# Fitting an antibody to a mixed-charge surface on At4g17700

The site on At4g17700, an uncharacterized Arabidopsis thaliana protein, mixes glutamates and arginines with exposed hydrophobic side chains. An antibody Fv must cover the nonpolar patches while accommodating charges of both signs. All structures and binding effects here are computed estimates that only experiments could confirm.

Target sequence: MEEYEFLVRVREAGGFDIEHLMDTKPSSCVIGCREFDNNDDYNAHIVLFARMGIHKYNMIQGTNLQLSCVEKYNYRSPRVYSAFYITLIAKDPDACNSLVTFQTRVVEEGFNMTKLSCNIARPKPGPQENAALPRHSVDLEPVDVFYKGSLPEWPPEDAFNDNI

Starting Fv: VH: EVQLVESGGGVVQPGRSLRLSCSASGFTFSDYGMSWVRQAPGKGLEWVAYISWDGSNTYYPDSVKGRFTISRDNSKNTLFLQMDSLRPEDTGVYFCAREWDYEYFDYWGQGTPVTVSS VL: DIQMTQSPSSLSASVGDRVTITCRASQDISNYLTWYQQTPGKAPKLLIYDASNLQTGVPSRFSGSGSGTDYTFTISSLQPEDIATYYCQQYYNLPYTFGQGTKLQIT

The two are predicted to dock like this:
Amino acid sequence: MEEYEFLVRVREAGGFDIEHLMDTKPSSCVIGCREFDNNDDYNAHIVLFARMGIHKYNMIQGTNLQLSCVEKYNYRSPRVYSAFYITLIAKDPDACNSLVTFQTRVVEEGFNMTKLSCNIARPKPGPQENAALPRHSVDLEPVDVFYKGSLPEWPPEDAFNDNI
Amino acid sequence: EVQLVESGGGVVQPGRSLRLSCSASGFTFSDYGMSWVRQAPGKGLEWVAYISWDGSNTYYPDSVKGRFTISRDNSKNTLFLQMDSLRPEDTGVYFCAREWDYEYFDYWGQGTPVTVSS
Amino acid sequence: DIQMTQSPSSLSASVGDRVTITCRASQDISNYLTWYQQTPGKAPKLLIYDASNLQTGVPSRFSGSGSGTDYTFTISSLQPEDIATYYCQQYYNLPYTFGQGTKLQIT
């Protein structure tokens, strides 16, 4: 299967639930699927991006969702950017700590972490599935990337210089 | 500051060959995929070739497949289009364009004219 | 191949008018759509990507919207320098395909 043909199938699936496609992935295609293991490490980039997505959603919707855990993520890292499709569990303190499966897409441009965009941040859609998910969302300024002293798990600057 | 400059266009007879070049500057050429897009006189745009950043993947529409060959030399920041078995319907202005990962074209050259007539 | 149909094929408007151009895809393209501006004798210029995101340096009077198969490009207050032909392009799948263009003129 050619690389672009595989990418089209990923687009058709919406980018978040692609495990069923991975046995057809071309060896040259830079796409990975990861289940997030609580014992594997701090993957500081993924936790940061998950918090960014939740923060964007909370700002727009006026909610107070909190990150409970990252469930899984998919990434694509062509040479000019890295895109991360993160599935996570959020907790709603205002609804008796009820749990919500949440999806966020974060794009990192360049090599220095000064340009991050969150273009999807939402509760996972209900049981009615669409053929493809809209890619479009409102870009945020990179405010959440800069330390302002309120993010307890913000990774060190050198964590963003590591390659995948 | 991104610049793409096409050259090599001209007037040729049907069945002949022509090689277009595109010189790139103002960005790291080897990080980007590239395409050729053509425009017939008074007509719209038609994509005609793609090449990945390292040259390992190339794609063509059926209208030019087997006749056109896209290539690149990353050491010289240059993109090429070899056009063989040219037809009158290949007449147009040929643009080179920078791609964003199999997506849209964010920078275009000024174009080089190609006329195929007897 | 995904066919892209623009409407109208030509349009006349006055300076200050709101201008709307539509683009319809033959299948769902999930916002994988760009709008280009081409002034006569020049190369196309990217205005909008992902259906609604303005490229850096593009004036805020330009906007895009839509989803699925139906997309809209809007100039909120037409300026003299906006005289051009406008093209949509899908990049959902190869081959990349363009709308036939909409020629915008000042009355």

Numbering is sequential along each chain. Each variant is built from, and compared with, the incumbent, the best design so far.

## Variant 1

Q: What does heavy G33A/W53Y/Y59R, spanning CDR-H1 and CDR-H2, do?

A: Predicted affinity is far lower, so the starting design stays. Originally, heavy W53 rests on target R79, heavy Y59 lies against target E2 and Y4, and heavy G33 has no stable contact. The variant yields no reliable pose, leaving the cause uncertain.

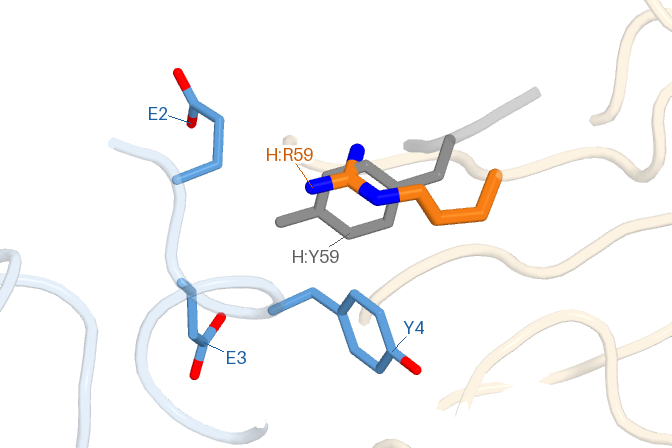
Heavy Y59R is shown with the old side chain gray, the new one orange, and target E2, E3 and Y4 blue. Dashes in these pictures mark polar contacts in a single prediction; the description keeps to bonds found in a majority of the models.

## Variant 2

Q: How does heavy G33S/W53Y/E99D, which extends into CDR-H3, fare?

A: The predicted effect is neutral, and the swaps are dropped. Heavy Y53 meets target R79 as tryptophan did, suggesting that either ring serves. Heavy positions 33 and 99 make no lasting target contact.

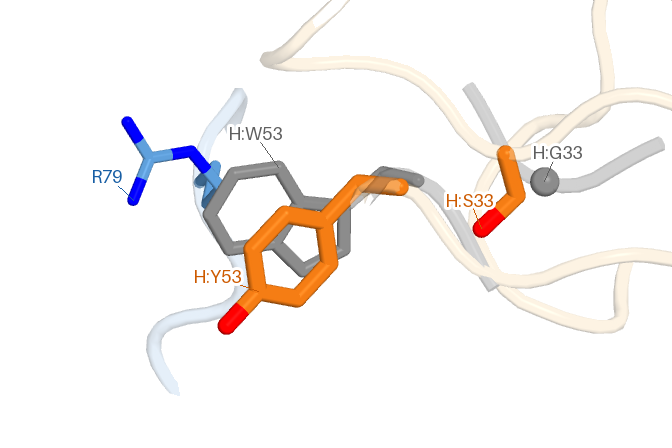
Heavy G33S/W53Y is shown with target R79.

## Variant 3

Q: What about heavy G33D/W53Y/E99G?

A: Predicted affinity is essentially unchanged, so the incumbent stays. None of the new residues steadily engages the target, and heavy E103 switches its salt bridge from target R135 to R11.

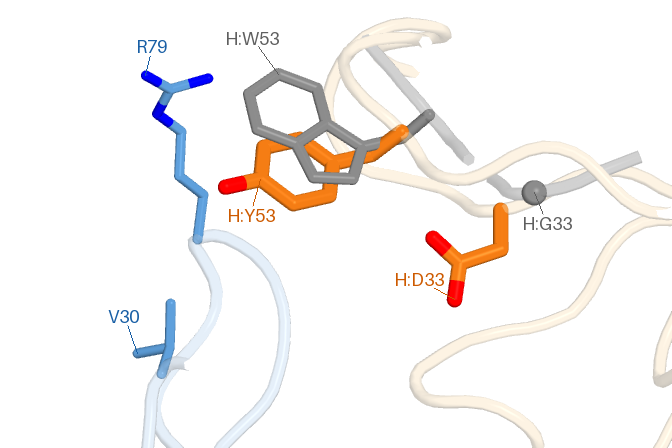
Heavy G33D/W53Y appears with target V30 and R79.

## Variant 4

Q: What follows from heavy G33A/W53Y/Y59W?

A: The predicted effect is strongly negative, and the variant is discarded. No dependable pose emerges. Replacing heavy Y59, which covered target E2 and Y4, is a plausible cause here and in variant 1, though neither isolates it.

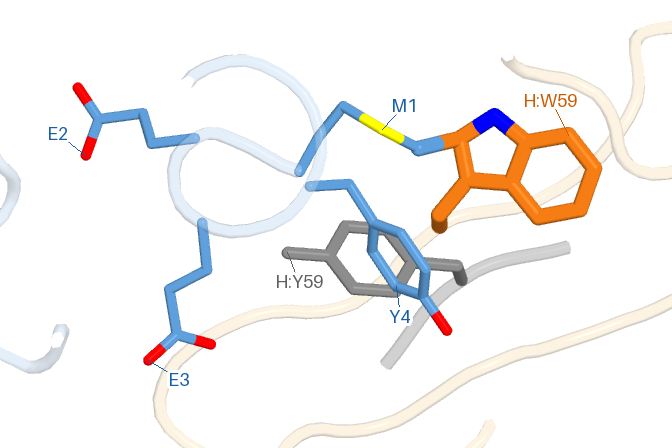
Heavy Y59W appears with target M1, E2, E3 and Y4.

## Variant 5

Q: What if heavy G33A/W53Y accompanies light Y32W in CDR-L1?

A: Predicted affinity is probably lower, so nothing carries forward. Light Y32 lay against target R11 and R135, whereas the bulkier tryptophan keeps only R11. A pose survives with these heavy swaps, strengthening the suspicion that replacing heavy Y59 caused the earlier collapses.

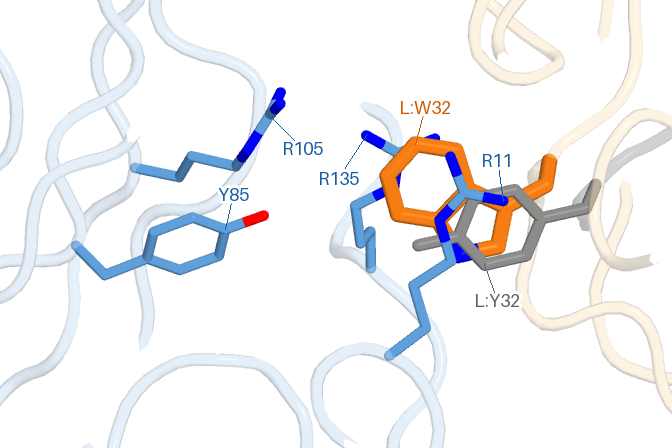
Light Y32W is drawn with target R11, Y85, R105 and R135.

## Variant 6

Q: What does heavy W100R do in CDR-H3?

A: Predicted affinity is higher, making this the incumbent. Tryptophan rested on target V80, Y81 and E109. Arginine still covers V80 and Y81 but forms a salt bridge with E109, so a long chain with a positive tip seems to suit this acid-edged patch. The pose also shifts, and heavy E103 gains a hydrogen bond to target Y81.

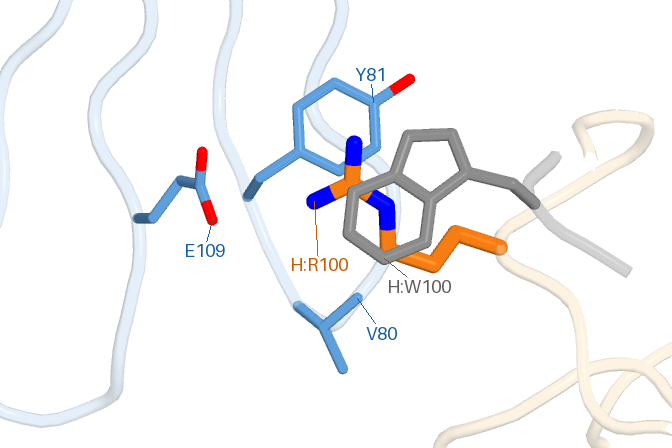
Heavy W100R is shown with target V80, Y81 and E109.

## Variant 7

Q: How does heavy W53Y fare with light S30Y/N31D in CDR-L1?

A: The predicted effect is slightly positive, and all three swaps are kept. Heavy Y53 stays on target R79. At previously unengaged positions, light Y30 grazes target E12, A132 and R135, and light D31 brushes R135. The pose moves, bringing light Y92 and N93 to target Y4, but no single swap can take the credit.

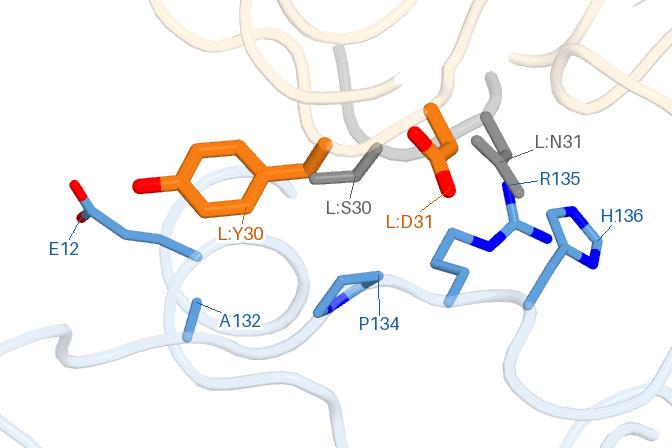
Light S30Y/N31D appears with target E12, A132 and R135.

## Variant 8

Q: What comes of light N53T/Q55E in CDR-L2?

A: The predicted effect is probably negative, so the incumbent holds. Light N53 skimmed target D139; threonine hydrogen-bonds to target H136 and meets P142, while light position 55 stays unengaged. Losses elsewhere, including the salt bridge from heavy E103 to target R76, may outweigh these gains.

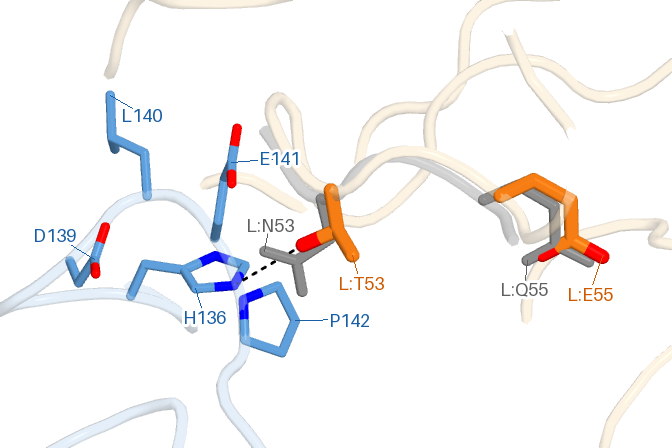
Light N53T/Q55E is drawn with target H136, D139 and P142.

## Variant 9

Q: What does enlarging a CDR-H1 ring through heavy Y32W do?

A: Predicted affinity stays about level, and tyrosine is retained. Either ring sits on target V80. Although the pose shifts, the extra bulk finds no new partner.

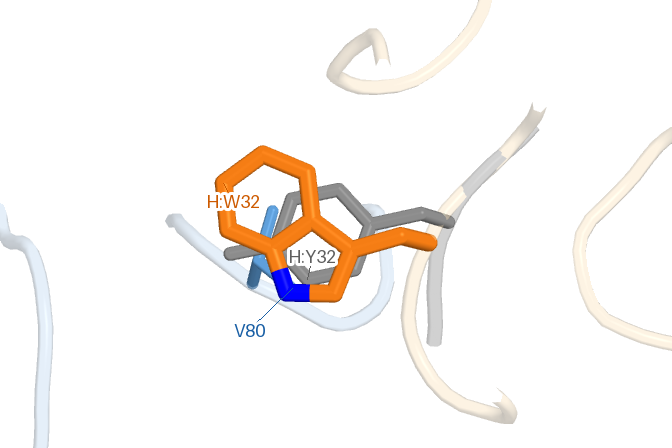
Heavy Y32W is shown with target V80.

## Variant 10

Q: How does light Y32Q, exchanging a ring for an amide, fare?

A: It probably lowers predicted affinity and is dropped. Tyrosine pressed against target R11, whereas glutamine only skims R11 and R135. Together with variant 5, this suggests that both tyrosine's flat face and its size matter.

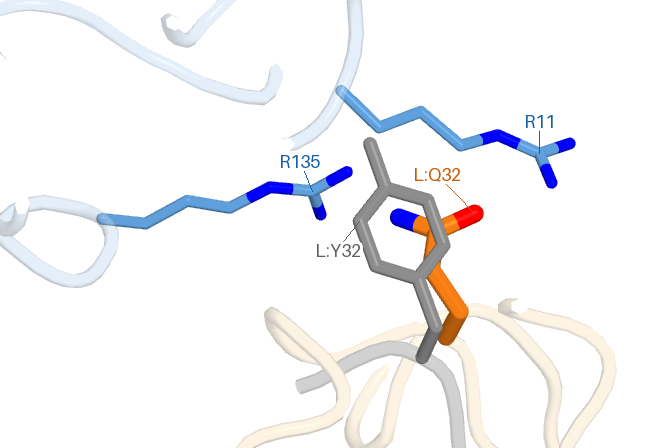
Light Y32Q appears with target R11 and R135.

## Variant 11

Q: What happens with heavy G33A/R100W plus light D28G in CDR-L1?

A: Predicted affinity is lower, and the incumbent stands. Heavy W100 touches target Y81 and E109 but gives up arginine's salt bridge and its contact with target V80. The other swapped positions lack stable contacts, and variant 6 also points to losing arginine as the likely cause.

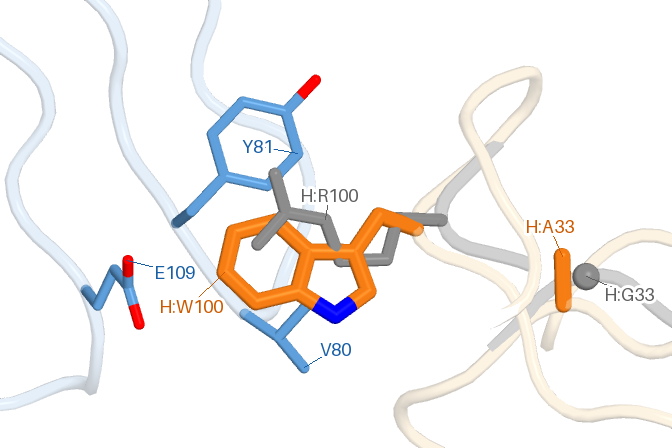
Heavy G33A/R100W is drawn with target V80, Y81 and E109.

## Variant 12

Q: What is the effect of heavy N57R in CDR-H2?

A: Slightly higher predicted affinity makes this the incumbent. Asparagine hydrogen-bonded to target E3; arginine lies along that helix residue and forms a salt bridge. Light Y92 and N93 lose their hold on target Y4, which may limit the benefit of pairing these charges.

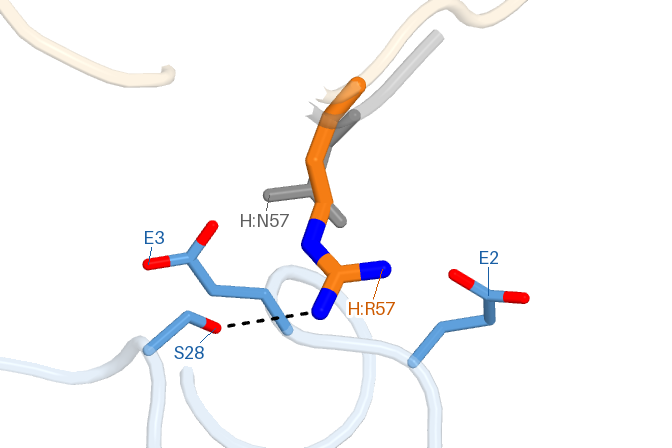
Heavy N57R is shown with target E2, E3 and S28.

## Variant 13

Q: How does heavy G33A/S52K, in CDR-H1 and CDR-H2, compare?

A: The predicted effect is negligible, so neither swap is kept. Unlike serine, heavy K52 reaches target E3 and forms a salt bridge, while heavy A33 remains unengaged. Light D50 loses its bridge to target R135, possibly offsetting the gain.

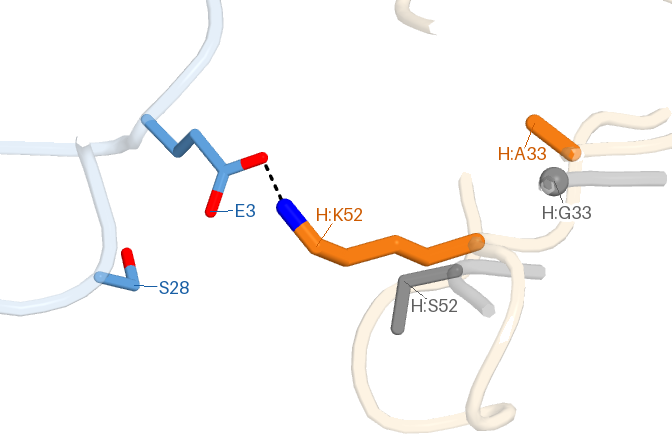
Heavy G33A/S52K appears with target E3 and S28.

## Variant 14

Q: What results from heavy D31W in CDR-H1 with light S52Q in CDR-L2?

A: Predicted affinity is slightly lower, and the pair is dropped. Heavy W31 lies against target R79 and F111 but cannot reproduce aspartate's salt bridge to R79. Light Q52 settles on target H136, where serine only grazed R135 and S137. The added packing may not repay the lost charge pairing, which includes heavy R57 with target E3.

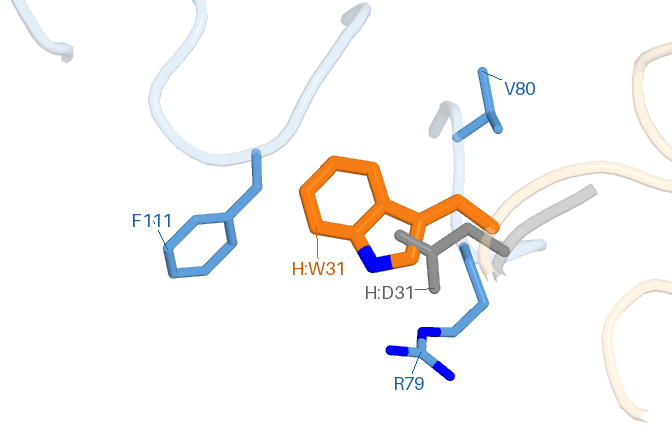
Heavy D31W is drawn with target R79, V80 and F111.

## Variant 15

Q: What does heavy S52K do alone?

A: Predicted affinity hardly moves, so the incumbent remains. Lysine forms a salt bridge with target E3 as heavy R57 loses its own, apparently substituting one partner for another.

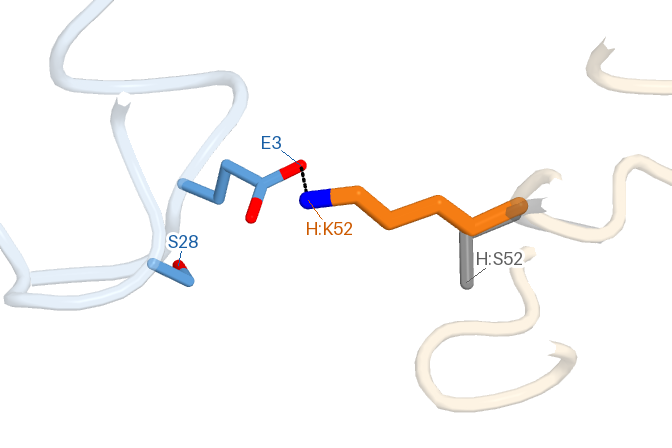
Heavy S52K is shown with target E3 and S28.

## Variant 16

Q: And heavy S52K together with light D31S?

A: The predicted effect is slightly positive, and both swaps join the incumbent. Heavy K52 and R57 now pair with target E3 together. Light D31 leaned on target R135, whereas serine just brushes L133 and R135. Since the lysine alone is neutral, light D31S seems to tip the balance, by itself or in combination, though its own contacts do not explain why.

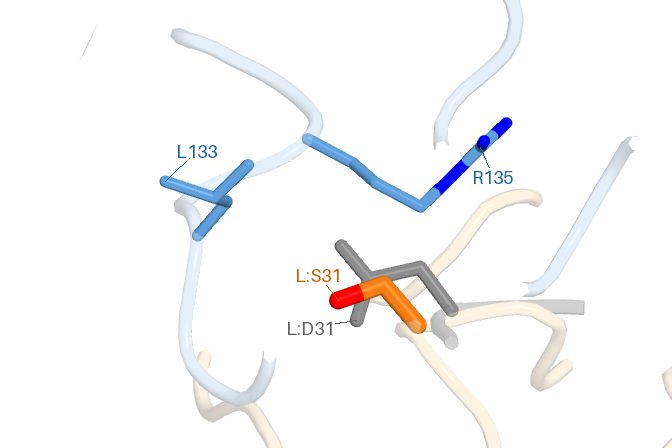
Light D31S appears with target L133 and R135.

## Variant 17

Q: What happens when heavy R57N accompanies light N53T?

A: There is little change in predicted affinity, and neither is adopted. In a shifted pose, heavy position 57 loses its salt bridge to target E3, and light position 53 loses faint contacts with target N119 and H136. Heavy K52 may be enough to satisfy E3.

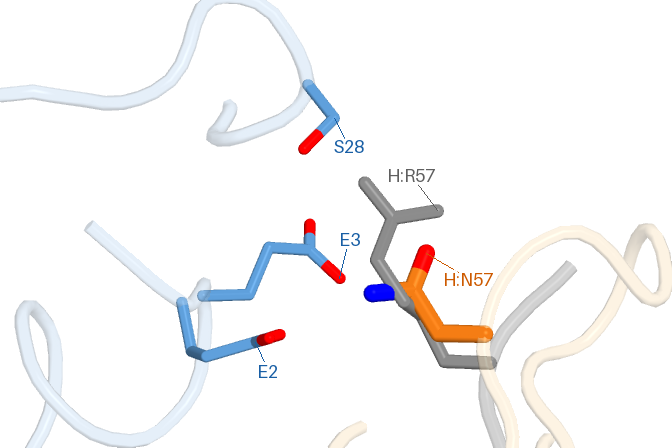
Heavy R57N is drawn with target E2, E3 and S28.

## Variant 18

Q: How does light Y30R/N53T fare?

A: Predicted affinity is probably lower, leaving the incumbent in place. Light R30 keeps tyrosine's contact with target E12 and hydrogen-bonds to the backbones of target E12 and A131, but puts positive charge near target R135. Repulsion may explain why light Y32 and D50 lose their grip on R135. Light T53 only grazes target N119.

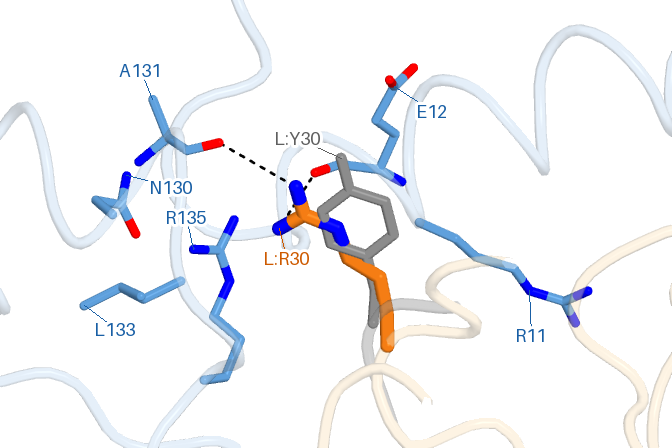
Light Y30R is shown with target E12, A131 and R135.

## Variant 19

Q: What does heavy Y102I do in CDR-H3?

A: The predicted effect is negative, so tyrosine stays. It hydrogen-bonds to target E3 and spreads across E3, Y4 and L7. Isoleucine retains only the contact with Y4 and the backbone hydrogen bond to target R11, suggesting that hydrophobicity cannot replace the ring's reach and hydroxyl.

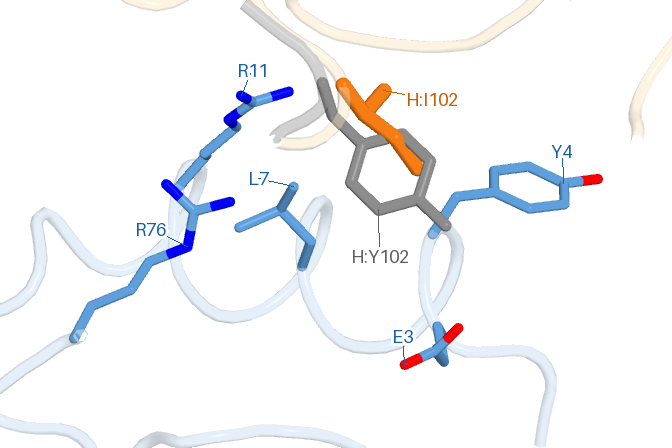
Heavy Y102I appears with target E3, Y4, L7 and R11.

## The resulting design

Variant 16 is the best overall, carrying heavy S52K/W53Y/N57R/W100R and light S30Y/N31S. Its predicted affinity is far higher than the starting design's, and its interface is modelled with moderate confidence.

Final Fv: VH: EVQLVESGGGVVQPGRSLRLSCSASGFTFSDYGMSWVRQAPGKGLEWVAYIKYDGSRTYYPDSVKGRFTISRDNSKNTLFLQMDSLRPEDTGVYFCARERDYEYFDYWGQGTPVTVSS VL: DIQMTQSPSSLSASVGDRVTITCRASQDIYSYLTWYQQTPGKAPKLLIYDASNLQTGVPSRFSGSGSGTDYTFTISSLQPEDIATYYCQQYYNLPYTFGQGTKLQIT

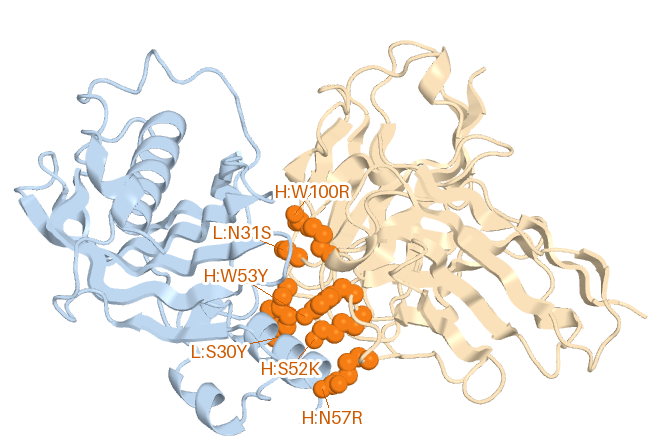
The final complex shows the target in pale blue, the binder in pale orange, and side chains that differ from the start as orange spheres.

## What this target wants

The predictions favor long, positive side chains facing target E109 and E3. The clearest case is heavy R100, which pairs with E109 while covering target V80 and Y81. Heavy K52 and R57 meet E3, with smaller and perhaps overlapping benefits. Acids face the target's arginines: heavy D31 at R79, heavy D101 and E103 at R76, and light D50 at R135.

Along the target's helical face, the predictions favor tyrosines: heavy Y102 over E3, Y4 and L7, probably light Y32 on R11, and, by inference, heavy Y59 on Y4. Heavy positions 32 and 53 appear to accept either tyrosine or tryptophan.

They argue against replacing those helix-facing tyrosines, trading salt bridges for aromatic bulk at heavy positions 31 and 100, and probably placing positive charge beside target R135. New contacts at the rim, particularly from CDR-L2, bring no reliable predicted gain.